Substitutions in a nanobody directed at a DUF7683 domain-containing protein

The target, a DUF7683 domain-containing protein from an Alphaproteobacteria bacterium, has the sequence: MVEIERYIAVFNRDGFGDEFLVQELPLPDIPLLELQKLFSIAGDNPMYDCYPITIANVSFFKKWVDQEFNFERYEYFLECSAKS

The starting binder, a nanobody of 124 residues, has the sequence: QVQLVESGGGLVQAGGSLRLSCAASGRTSSIPSMGWFRQAPGKEREFVAAIAWSIGRTYYADSVKGRFTISRDNAKNTVYLQMNSLKPEDTAVYYCAAAEFAGRLAREEEYAYWGQGTQVTVSS

Predicted starting complex, target first:
Amino acid sequence: MVEIERYIAVFNRDGFGDEFLVQELPLPDIPLLELQKLFSIAGDNPMYDCYPITIANVSFFKKWVDQEFNFERYEYFLECSAKS
Amino acid sequence: QVQLVESGGGLVQAGGSLRLSCAASGRTSSIPSMGWFRQAPGKEREFVAAIAWSIGRTYYADSVKGRFTISRDNAKNTVYLQMNSLKPEDTAVYYCAAAEFAGRLAREEEYAYWGQGTQVTVSS
Repeated sequence: MVEIERYIAVFNRDGFGDEFLVQELPLPDIPLLELQKLFSIAGDNPMYDCYPITIANVSFFKKWVDQEFNFERYEYFLECSAKS
Repeated sequence: QVQLVESGGGLVQAGGSLRLSCAASGRTSSIPSMGWFRQAPGKEREFVAAIAWSIGRTYYADSVKGRFTISRDNAKNTVYLQMNSLKPEDTAVYYCAAAEFAGRLAREEEYAYWGQGTQVTVSS
């Protein structure tokens, strides 16, 4: 059984130069069903891809992170990786 | 199981261009991301570029940024690496790799599947 972690990856937008990862914001173990519902993902998809966090869905994530979001400067993605 | 087959390597003069291809076959629906690594003789394998499959988000090592472009063709399950303004320092075996997760794509250990590599040689 592969243990995974999810986090919010923060990238600079185009015009700010750097496209490399600026920051990772840790997330708790959010139930997969809630993430599938939020992004309209089928129940048999484990969501190992990356998913954009936007003005339309950011309120869900504010429950778990105490972070100001600045969509003018940054792009945010829900990412998944194997736990180290 | 996923198989990866690279093509497009060869000999080119400095300042020239090459385009590498990596075709994926097998259970490709479980592959959210693909990337390119390279290894020069006597050196550690290093990250070159990666792409998150569904949204096309791209990542580049500093040493190739602005010169190399990674892209994908969804219909062919193929990833390309367009290499422009090539330098002798770009000489290496280039490896295509595929990951089961779309996070931390510059890290070699994120990739579960690897091609056999294709040689790129840049002469001065």

The site combines target strand residues, including Ile4, Glu5, Tyr7, Phe11, Glu24, Glu75, Phe77 and Glu79 to Ala82, with loop residues such as Val2, Phe20 and Tyr48 to Cys50. The binder's CDR3 forms backbone hydrogen bonds with target Tyr48 and Cys80, its CDR2 meets target Asp49, Cys50, Phe11 and Phe77, and its CDR1 rests against target Tyr48 and Asp49. Numbering is sequential along each chain, and every substitution is in the binder. All structures and effects on binding are computed, and none has been measured in an assay.

The first mutant is Ser33Gly/Glu100Val/Ala102Ser. Ser33 has no lasting contact, Glu100 grazes target Tyr48, and Ala102 bonds to the backbone of that tyrosine while lying against target Asp49 and Cys50. In the prediction, the combination seems favorable to binding, and it becomes the running best. Ser102 adds hydrogen bonds to the target backbone at Tyr48, Asp49 and Cys80. A small hydroxyl satisfying backbone polar groups is a plausible cause, although its effect is not isolated.

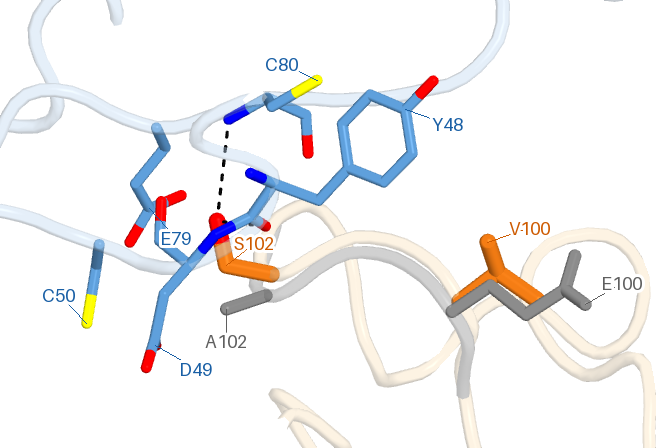
Ala102Ser and Glu100Val near target Tyr48, Asp49 and Cys80, with old side chains gray, new ones orange and target residues blue. Only one of the repeated predictions is pictured each time, with dashes for its possible hydrogen bonds; the text counts only contacts that most of the models share.

In Val100Leu/Arg107Leu/Glu110Gln, the outgoing Val100 brushes target Tyr48, Arg107 skims target Ser81 and Ser84, and Glu110 hydrogen-bonds to target Ser81. Predicted affinity, with the running best as reference, is roughly maintained, and the mutant is not kept. Leu100 remains marginal, Leu107 loses contact, and Gln110 bonds to the backbone of target Ala82, perhaps trading one hydrogen bond for a comparable one.

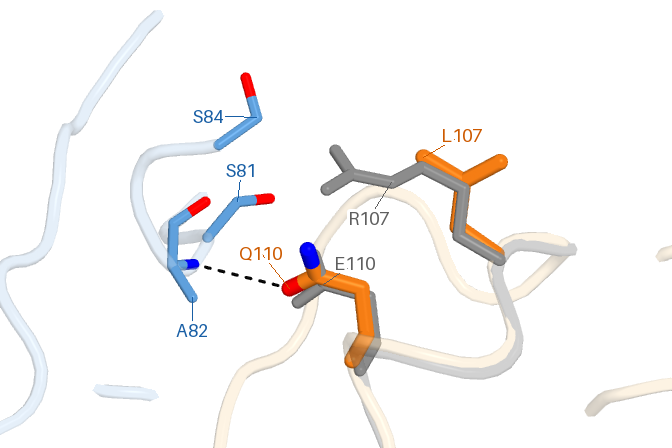
Glu110Gln and Arg107Leu with target Ser81, Ala82 and Ser84.

Arg57Lys/Tyr59Arg/Arg104Ser alters two loops. Arg57 and Tyr59 lie against target Phe11, and Arg57 also forms a salt bridge with target Glu75. Arg104 pairs with target Glu5 and Glu24 and rests on target Tyr7 and Ser81. As modeled, the change appears to impair binding severely. Lys57 preserves the salt bridge, but Arg59 only grazes target Phe20 and Ser104 only target Tyr7. Lost aromatic packing and lost charge pairing are both likely costs.

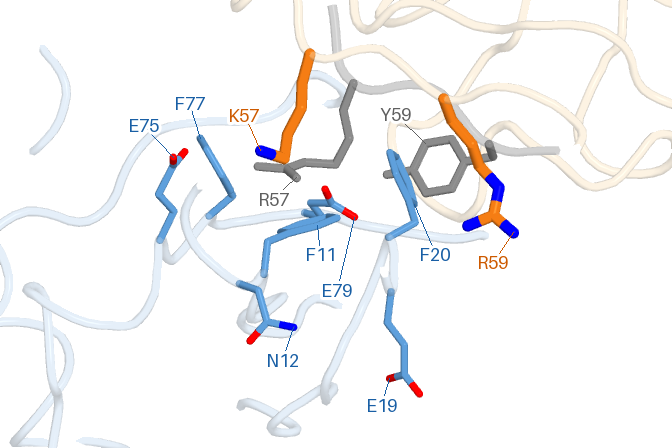
Arg57Lys and Tyr59Arg with target Phe11, Phe20 and Glu75.

Phe101Ala/Glu110Ser removes a ring seated among target Val2, Ile4, Tyr48, Cys80, Ser81 and Ala82, and a carboxylate bonded to target Ser81. The prediction flags a large affinity loss. Ala101 reaches only target Cys80 and Ser81, Ser110 makes no stable contact, and binder Ser102 loses a bond to target Cys80. A methyl group probably leaves this largely hydrophobic patch uncovered.

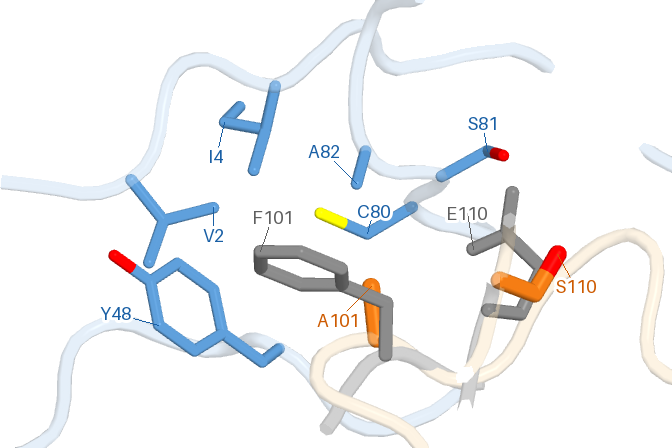
Phe101Ala and Glu110Ser with target Val2, Ile4, Tyr48 and Ser81.

Phe101Met/Ser102Pro replaces the same ring and the serine bonded to target Tyr48, Asp49 and Cys80. Bearing these substitutions, the binder is predicted to bind far less strongly. It cannot be placed reliably, so its new contacts are unknown. Proline has neither an amide hydrogen nor a hydroxyl, and presumably cannot sustain the serine's bonds.

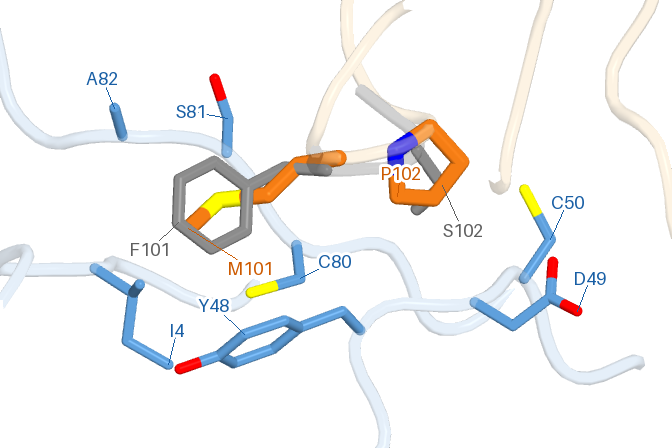
Phe101Met and Ser102Pro with target Ile4, Tyr48, Asp49 and Cys80.

Arg57Ser/Phe101Tyr shortens the residue that meets target Phe11 and Glu75 and adds a hydroxyl to the ring beside target Val2 and Ile4. The computed verdict is worsened binding. Ser57 no longer engages the target, whereas Tyr101 retains every partner except target Val2, and binder Lys65 now touches target Phe20. Keeping an aromatic ring may explain why this loss is milder than those of the earlier mutants at 101.

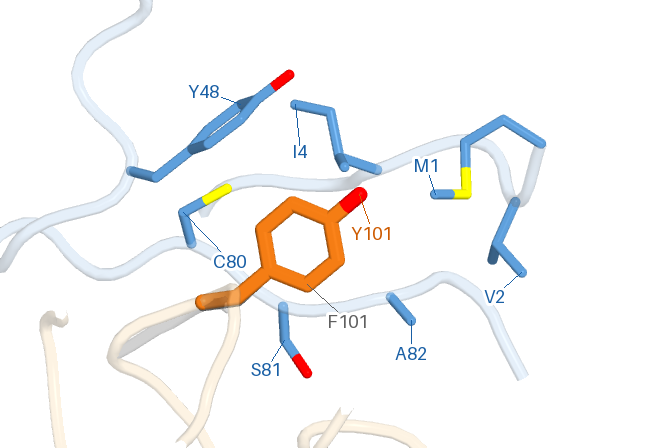
Phe101Tyr with target Val2, Ile4 and Tyr48.

In Val100Glu/Ala106Leu/Glu110Gln, Val100 starts in light contact with target Tyr48, Ala106 has no regular partner, and Glu110 bonds to target Ser81. Placed in the running best, these substitutions seem inconsequential for predicted binding and are not retained. Glu100 still brushes the tyrosine, Leu106 gains nothing, and Gln110 skims target Ser81 and Ala82, suggesting that these positions are peripheral.

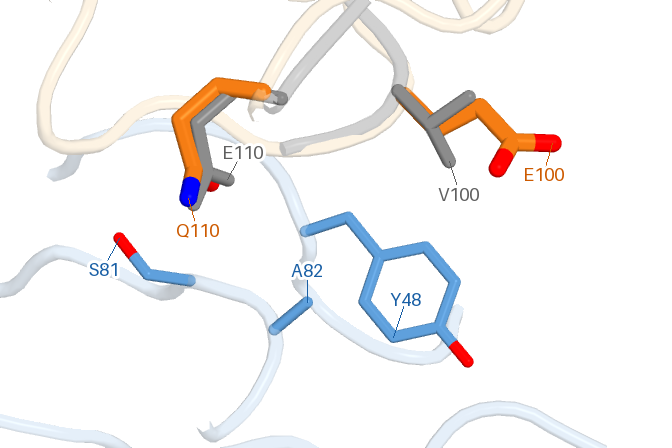
Glu110Gln and Val100Glu with target Tyr48, Ser81 and Ala82.

Ser54Pro/Arg57Lys/Phe101Ser affects a hydrogen bond to target Asp49, the contacts with target Phe11 and Glu75, and the ring on the hydrophobic patch. Expected affinity decreases sharply relative to the running best, and no dependable bound arrangement emerges. Serine is probably too small and polar to replace the ring, although proline may also distort CDR2.

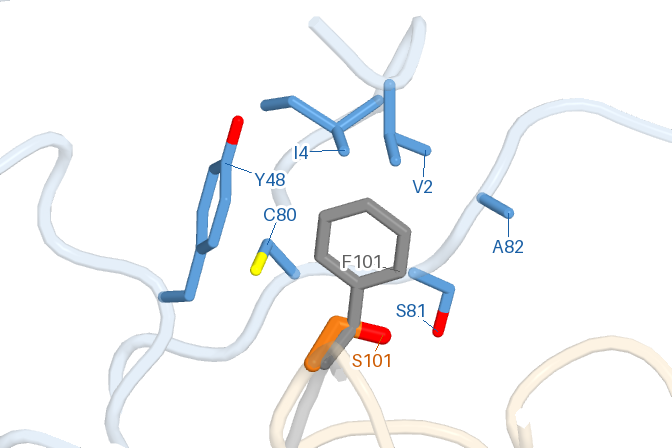
Phe101Ser with target Val2, Ile4, Tyr48 and Ala82.

Ala52Ile/Trp53Leu/Glu110Gln changes two CDR2 residues without lasting contacts and the glutamate bonded to target Ser81. What is modeled here appears to enhance binding, and all three substitutions enter the running best. Ile52 lightly touches target Cys50, Leu53 stays out of contact, and Gln110 bonds to both target Ser81 and the backbone of target Ala82. The added bond may help, but Glu110Gln also occurs in two neutral mutants, so the CDR2 changes may contribute in ways the contacts do not show.

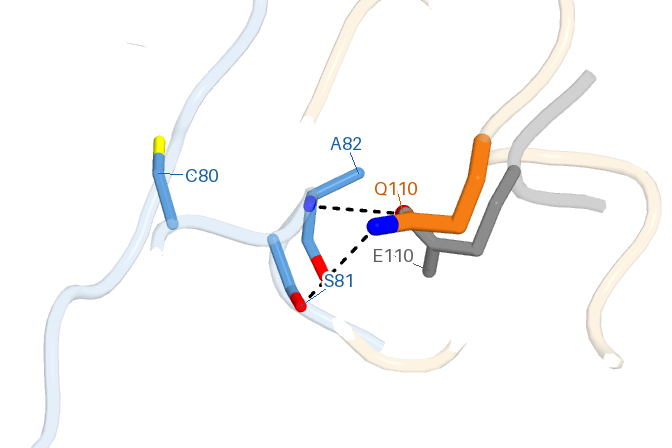
Glu110Gln with target Cys80, Ser81 and Ala82.

In Ser54Gly/Ser102Glu/Arg104Ala, the outgoing Ser54 by now only brushes target Asp49 and Cys50, Ser102 holds the target backbone, and Arg104 pairs with target Glu5 and Glu24. A large affinity loss is flagged by the prediction, which yields no trustworthy placement. Adding a carboxylate while removing an arginine plausibly suits this acidic surface poorly.

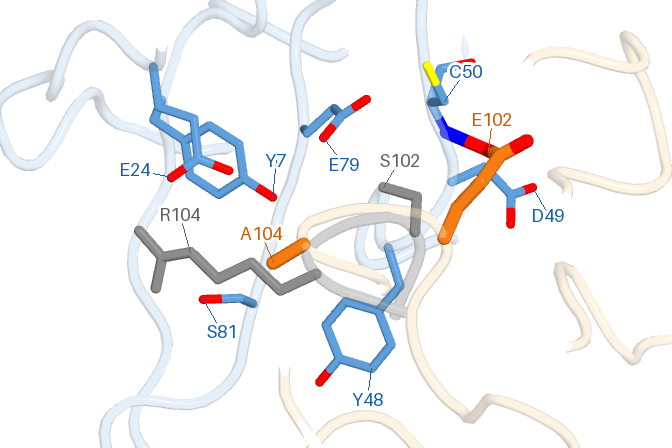
Ser102Glu and Arg104Ala with target Tyr7, Glu24, Asp49 and Glu79.

Ser54Pro/Arg57Thr/Ser102Thr replaces those same two serines and Arg57, which in this running best meets target Phe11, Phe20 and Glu79. With these substitutions, the binder is expected to bind much less strongly. Pro54 grazes target Asp49, and Thr57 keeps only target Phe11. Thr102 still lies against target Asp49 and Cys50 but loses the hydrogen bonds, so even an added methyl may crowd this position. The missing salt bridge could matter as well.

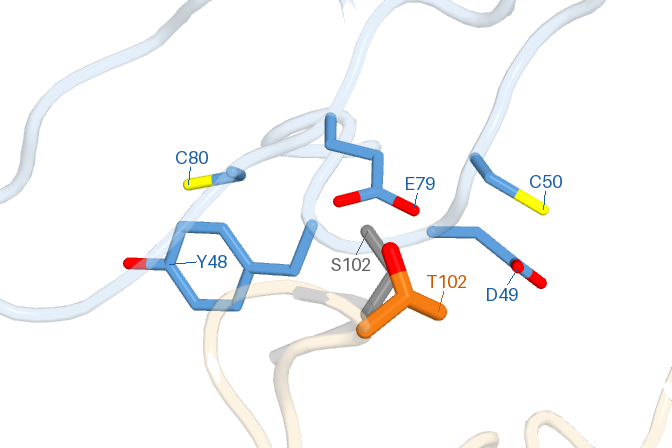
Ser102Thr with target Tyr48, Asp49, Cys50 and Cys80.

Pro32Ile/Gly103Pro/Arg104Gly changes a proline against target Asp49, a glycine whose backbone pairs with target Cys80, and the arginine at target Glu5 and Glu24. The verdict on predicted binding is that it is greatly worsened. Ile32 keeps its contact and the Gly104 backbone bonds to target Tyr7 and Glu79, but the salt bridges disappear. Pro103 loses the backbone pairing, probably because it has no amide hydrogen to donate.

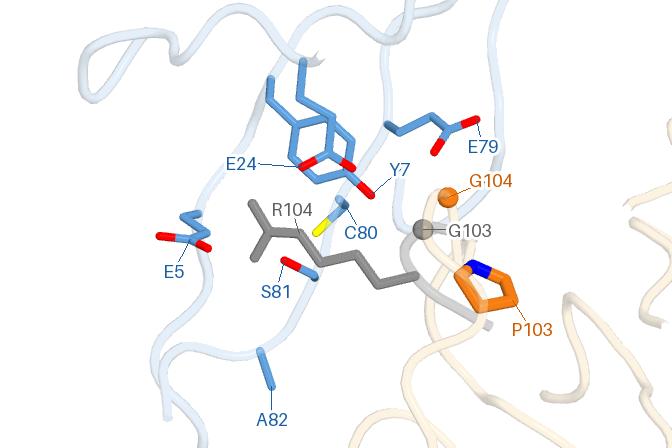
Arg104Gly and Gly103Pro with target Glu5, Tyr7, Glu24 and Cys80.

Ser102Phe/Gln110Leu puts hydrophobic residues in place of the serine bonded to target Tyr48, Asp49 and Cys80 and the glutamine bonded to target Ser81 and Ala82. In the model, the pair seems highly unfavorable to binding, and the complex is too uncertain to inspect. Neither new side chain can hydrogen-bond, and phenylalanine is likely too bulky for the space at 102.

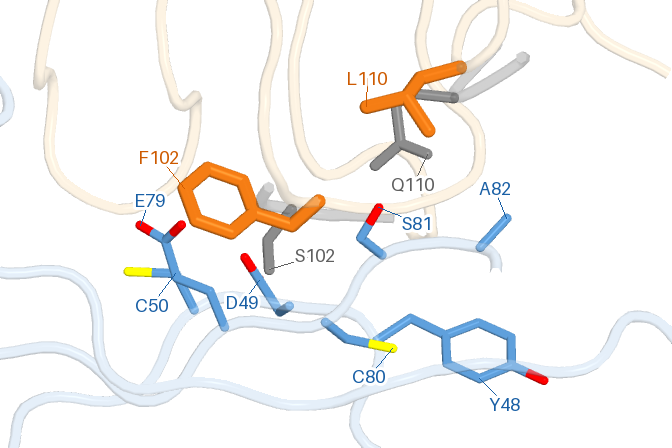
Ser102Phe and Gln110Leu with target Tyr48, Asp49, Cys80 and Ser81.

Phe101Val/Arg104Ile/Gln110Val replaces the ring on the hydrophobic patch, the partner of target Glu5 and Glu24, and the partner of target Ser81 and Ala82. Computed affinity falls far below that of the running best. No reliable geometry results, but short, branched side chains presumably supply neither the ring's reach nor the polar bonds.

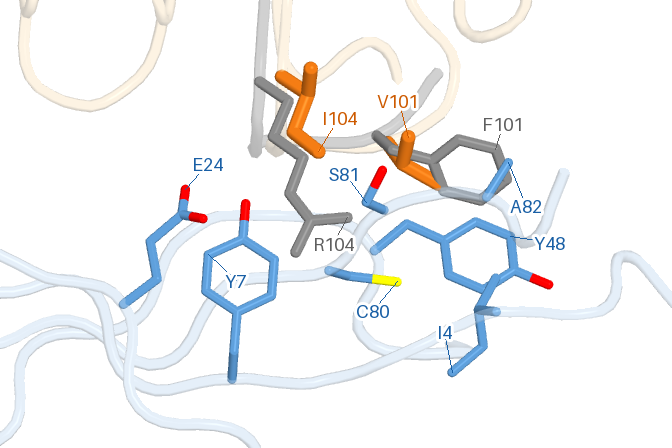
Phe101Val and Arg104Ile with target Ile4, Tyr7, Glu24 and Tyr48.

Ile31Leu/Pro32Ala lies in CDR1, where Ile31 has no persistent contact and Pro32 rests on target Asp49. The modeled pair appears to enhance binding and is carried into the running best. Leu31 and Ala32 match the contacts of their predecessors. Elsewhere, the backbone of binder Gly103 gains a hydrogen bond to target Ser81, while binder Gln110 loses its hold on that serine. Removing proline may let the loops settle differently, but local contacts do not explain the gain.

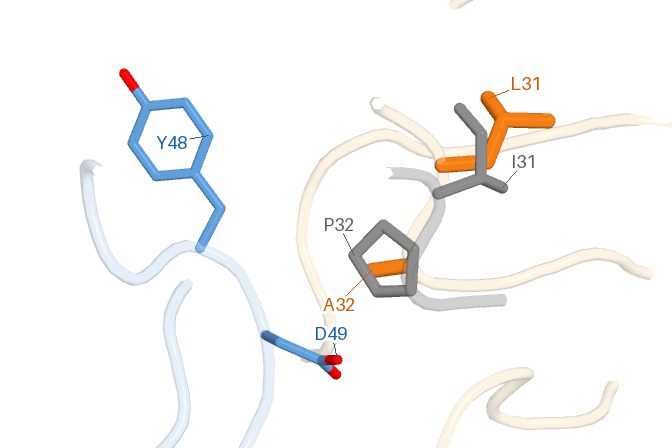
Pro32Ala and Ile31Leu with target Tyr48 and Asp49.

In Ala32Leu/Ile55Tyr/Arg104Leu, Ala32 starts against target Asp49, Ile55 against target Cys50 and Phe77, and Arg104 paired with target Glu5 and Glu24. The model flags a steep affinity loss. Leu32 additionally reaches target Tyr48, Tyr55 keeps both partners, and Leu104 still lies on target Tyr7 and Ser81. The salt bridges and the new bond from binder Gly103 vanish, suggesting that packing at 104 cannot replace charge.

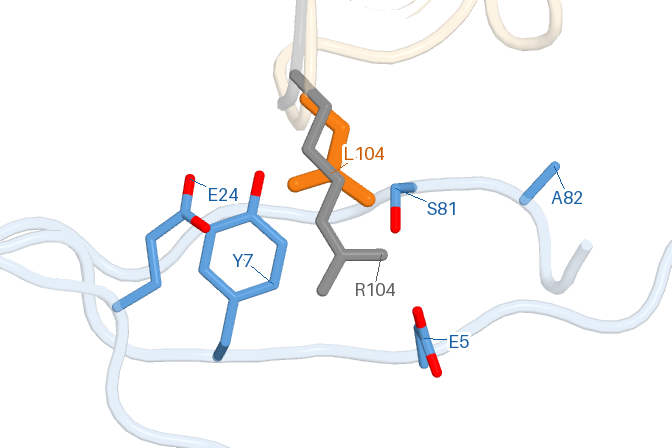
Arg104Leu with target Glu5, Tyr7, Glu24 and Ser81.

Arg57Lys/Ser102Leu/Arg104His alters the arginine now at target Phe11, Phe77 and Glu75, the serine bonded to the target backbone, and the arginine at target Glu5 and Glu24. Bearing these changes, the binder is predicted to bind far more weakly, with no well-defined position on the target. Leucine probably crowds position 102, and histidine is shorter than arginine and mostly uncharged.

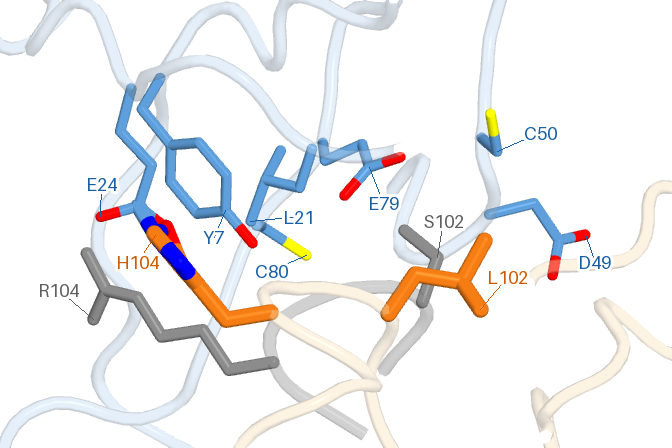
Ser102Leu and Arg104His with target Tyr7, Glu24, Asp49 and Cys50.

Ile55Asp/Tyr59Leu/Arg104Ser replaces residues that meet, respectively, target Cys50 and Phe77, target Phe11 and Phe20, and target Glu5 and Glu24. The predicted verdict is much worsened binding. Asp55 only skims its partners, Leu59 merely grazes target Leu21, and Ser104 hydrogen-bonds to target Tyr7 and Ser81 without any salt bridge. Binder Ser102 also exchanges several bonds to the target backbone for one to target Glu79. The new bonds apparently cannot offset the lost packing and charge pairing.

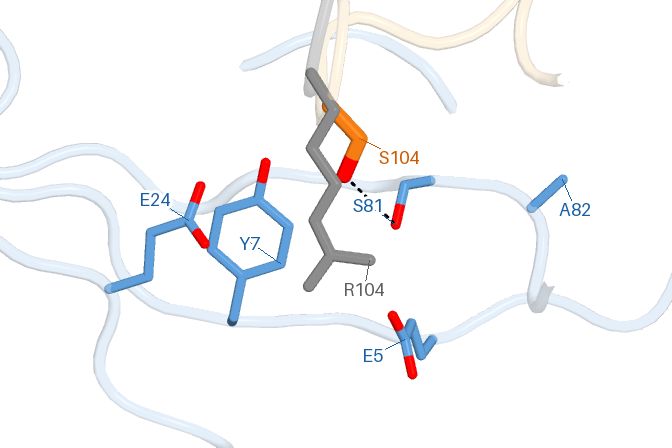
Arg104Ser with target Glu5, Tyr7, Glu24 and Ser81.

The best design overall, predicted to bind far better than the start, carries Ile31Leu/Pro32Ala/Ser33Gly/Ala52Ile/Trp53Leu/Glu100Val/Ala102Ser/Glu110Gln and has the sequence: QVQLVESGGGLVQAGGSLRLSCAASGRTSSLAGMGWFRQAPGKEREFVAAIILSIGRTYYADSVKGRFTISRDNAKNTVYLQMNSLKPEDTAVYYCAAAVFSGRLAREEQYAYWGQGTQVTVSS

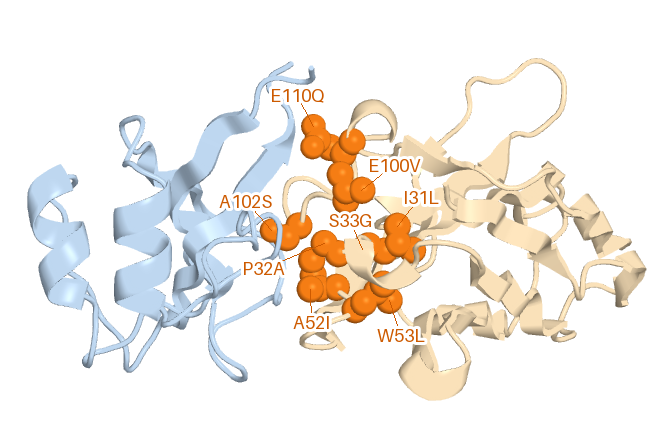
The final complex, with the target pale blue, the binder pale orange and side chains that differ from the start as orange spheres.

The predictions favor an interface carried by binder positions 101 to 104, although every mutant combines substitutions and individual roles remain inferences. Position 101 suits an aromatic ring, preferably phenylalanine, against target Val2, Ile4 and Tyr48. Position 102 suits serine, small enough to bond to the target backbone between Tyr48 and Cys80. Gly103 pairs with the backbone of target Cys80, and Arg104 supplies the length and charge to reach target Glu5 and Glu24. In CDR2, the favored support is hydrophobic Ile55 on target Phe77, a positive residue at 57 near target Glu75, and aromatic Tyr59 on target Phe11 and Phe20.

Predicted binding tolerates some variation at binder positions 31 to 33, 52, 53, 100, 106 and 107, and either glutamate or glutamine at 110. The predictions disfavor losing the ring at 101, placing anything larger than serine at 102, introducing proline at 54, 102 or 103, and removing the positive charge at 104.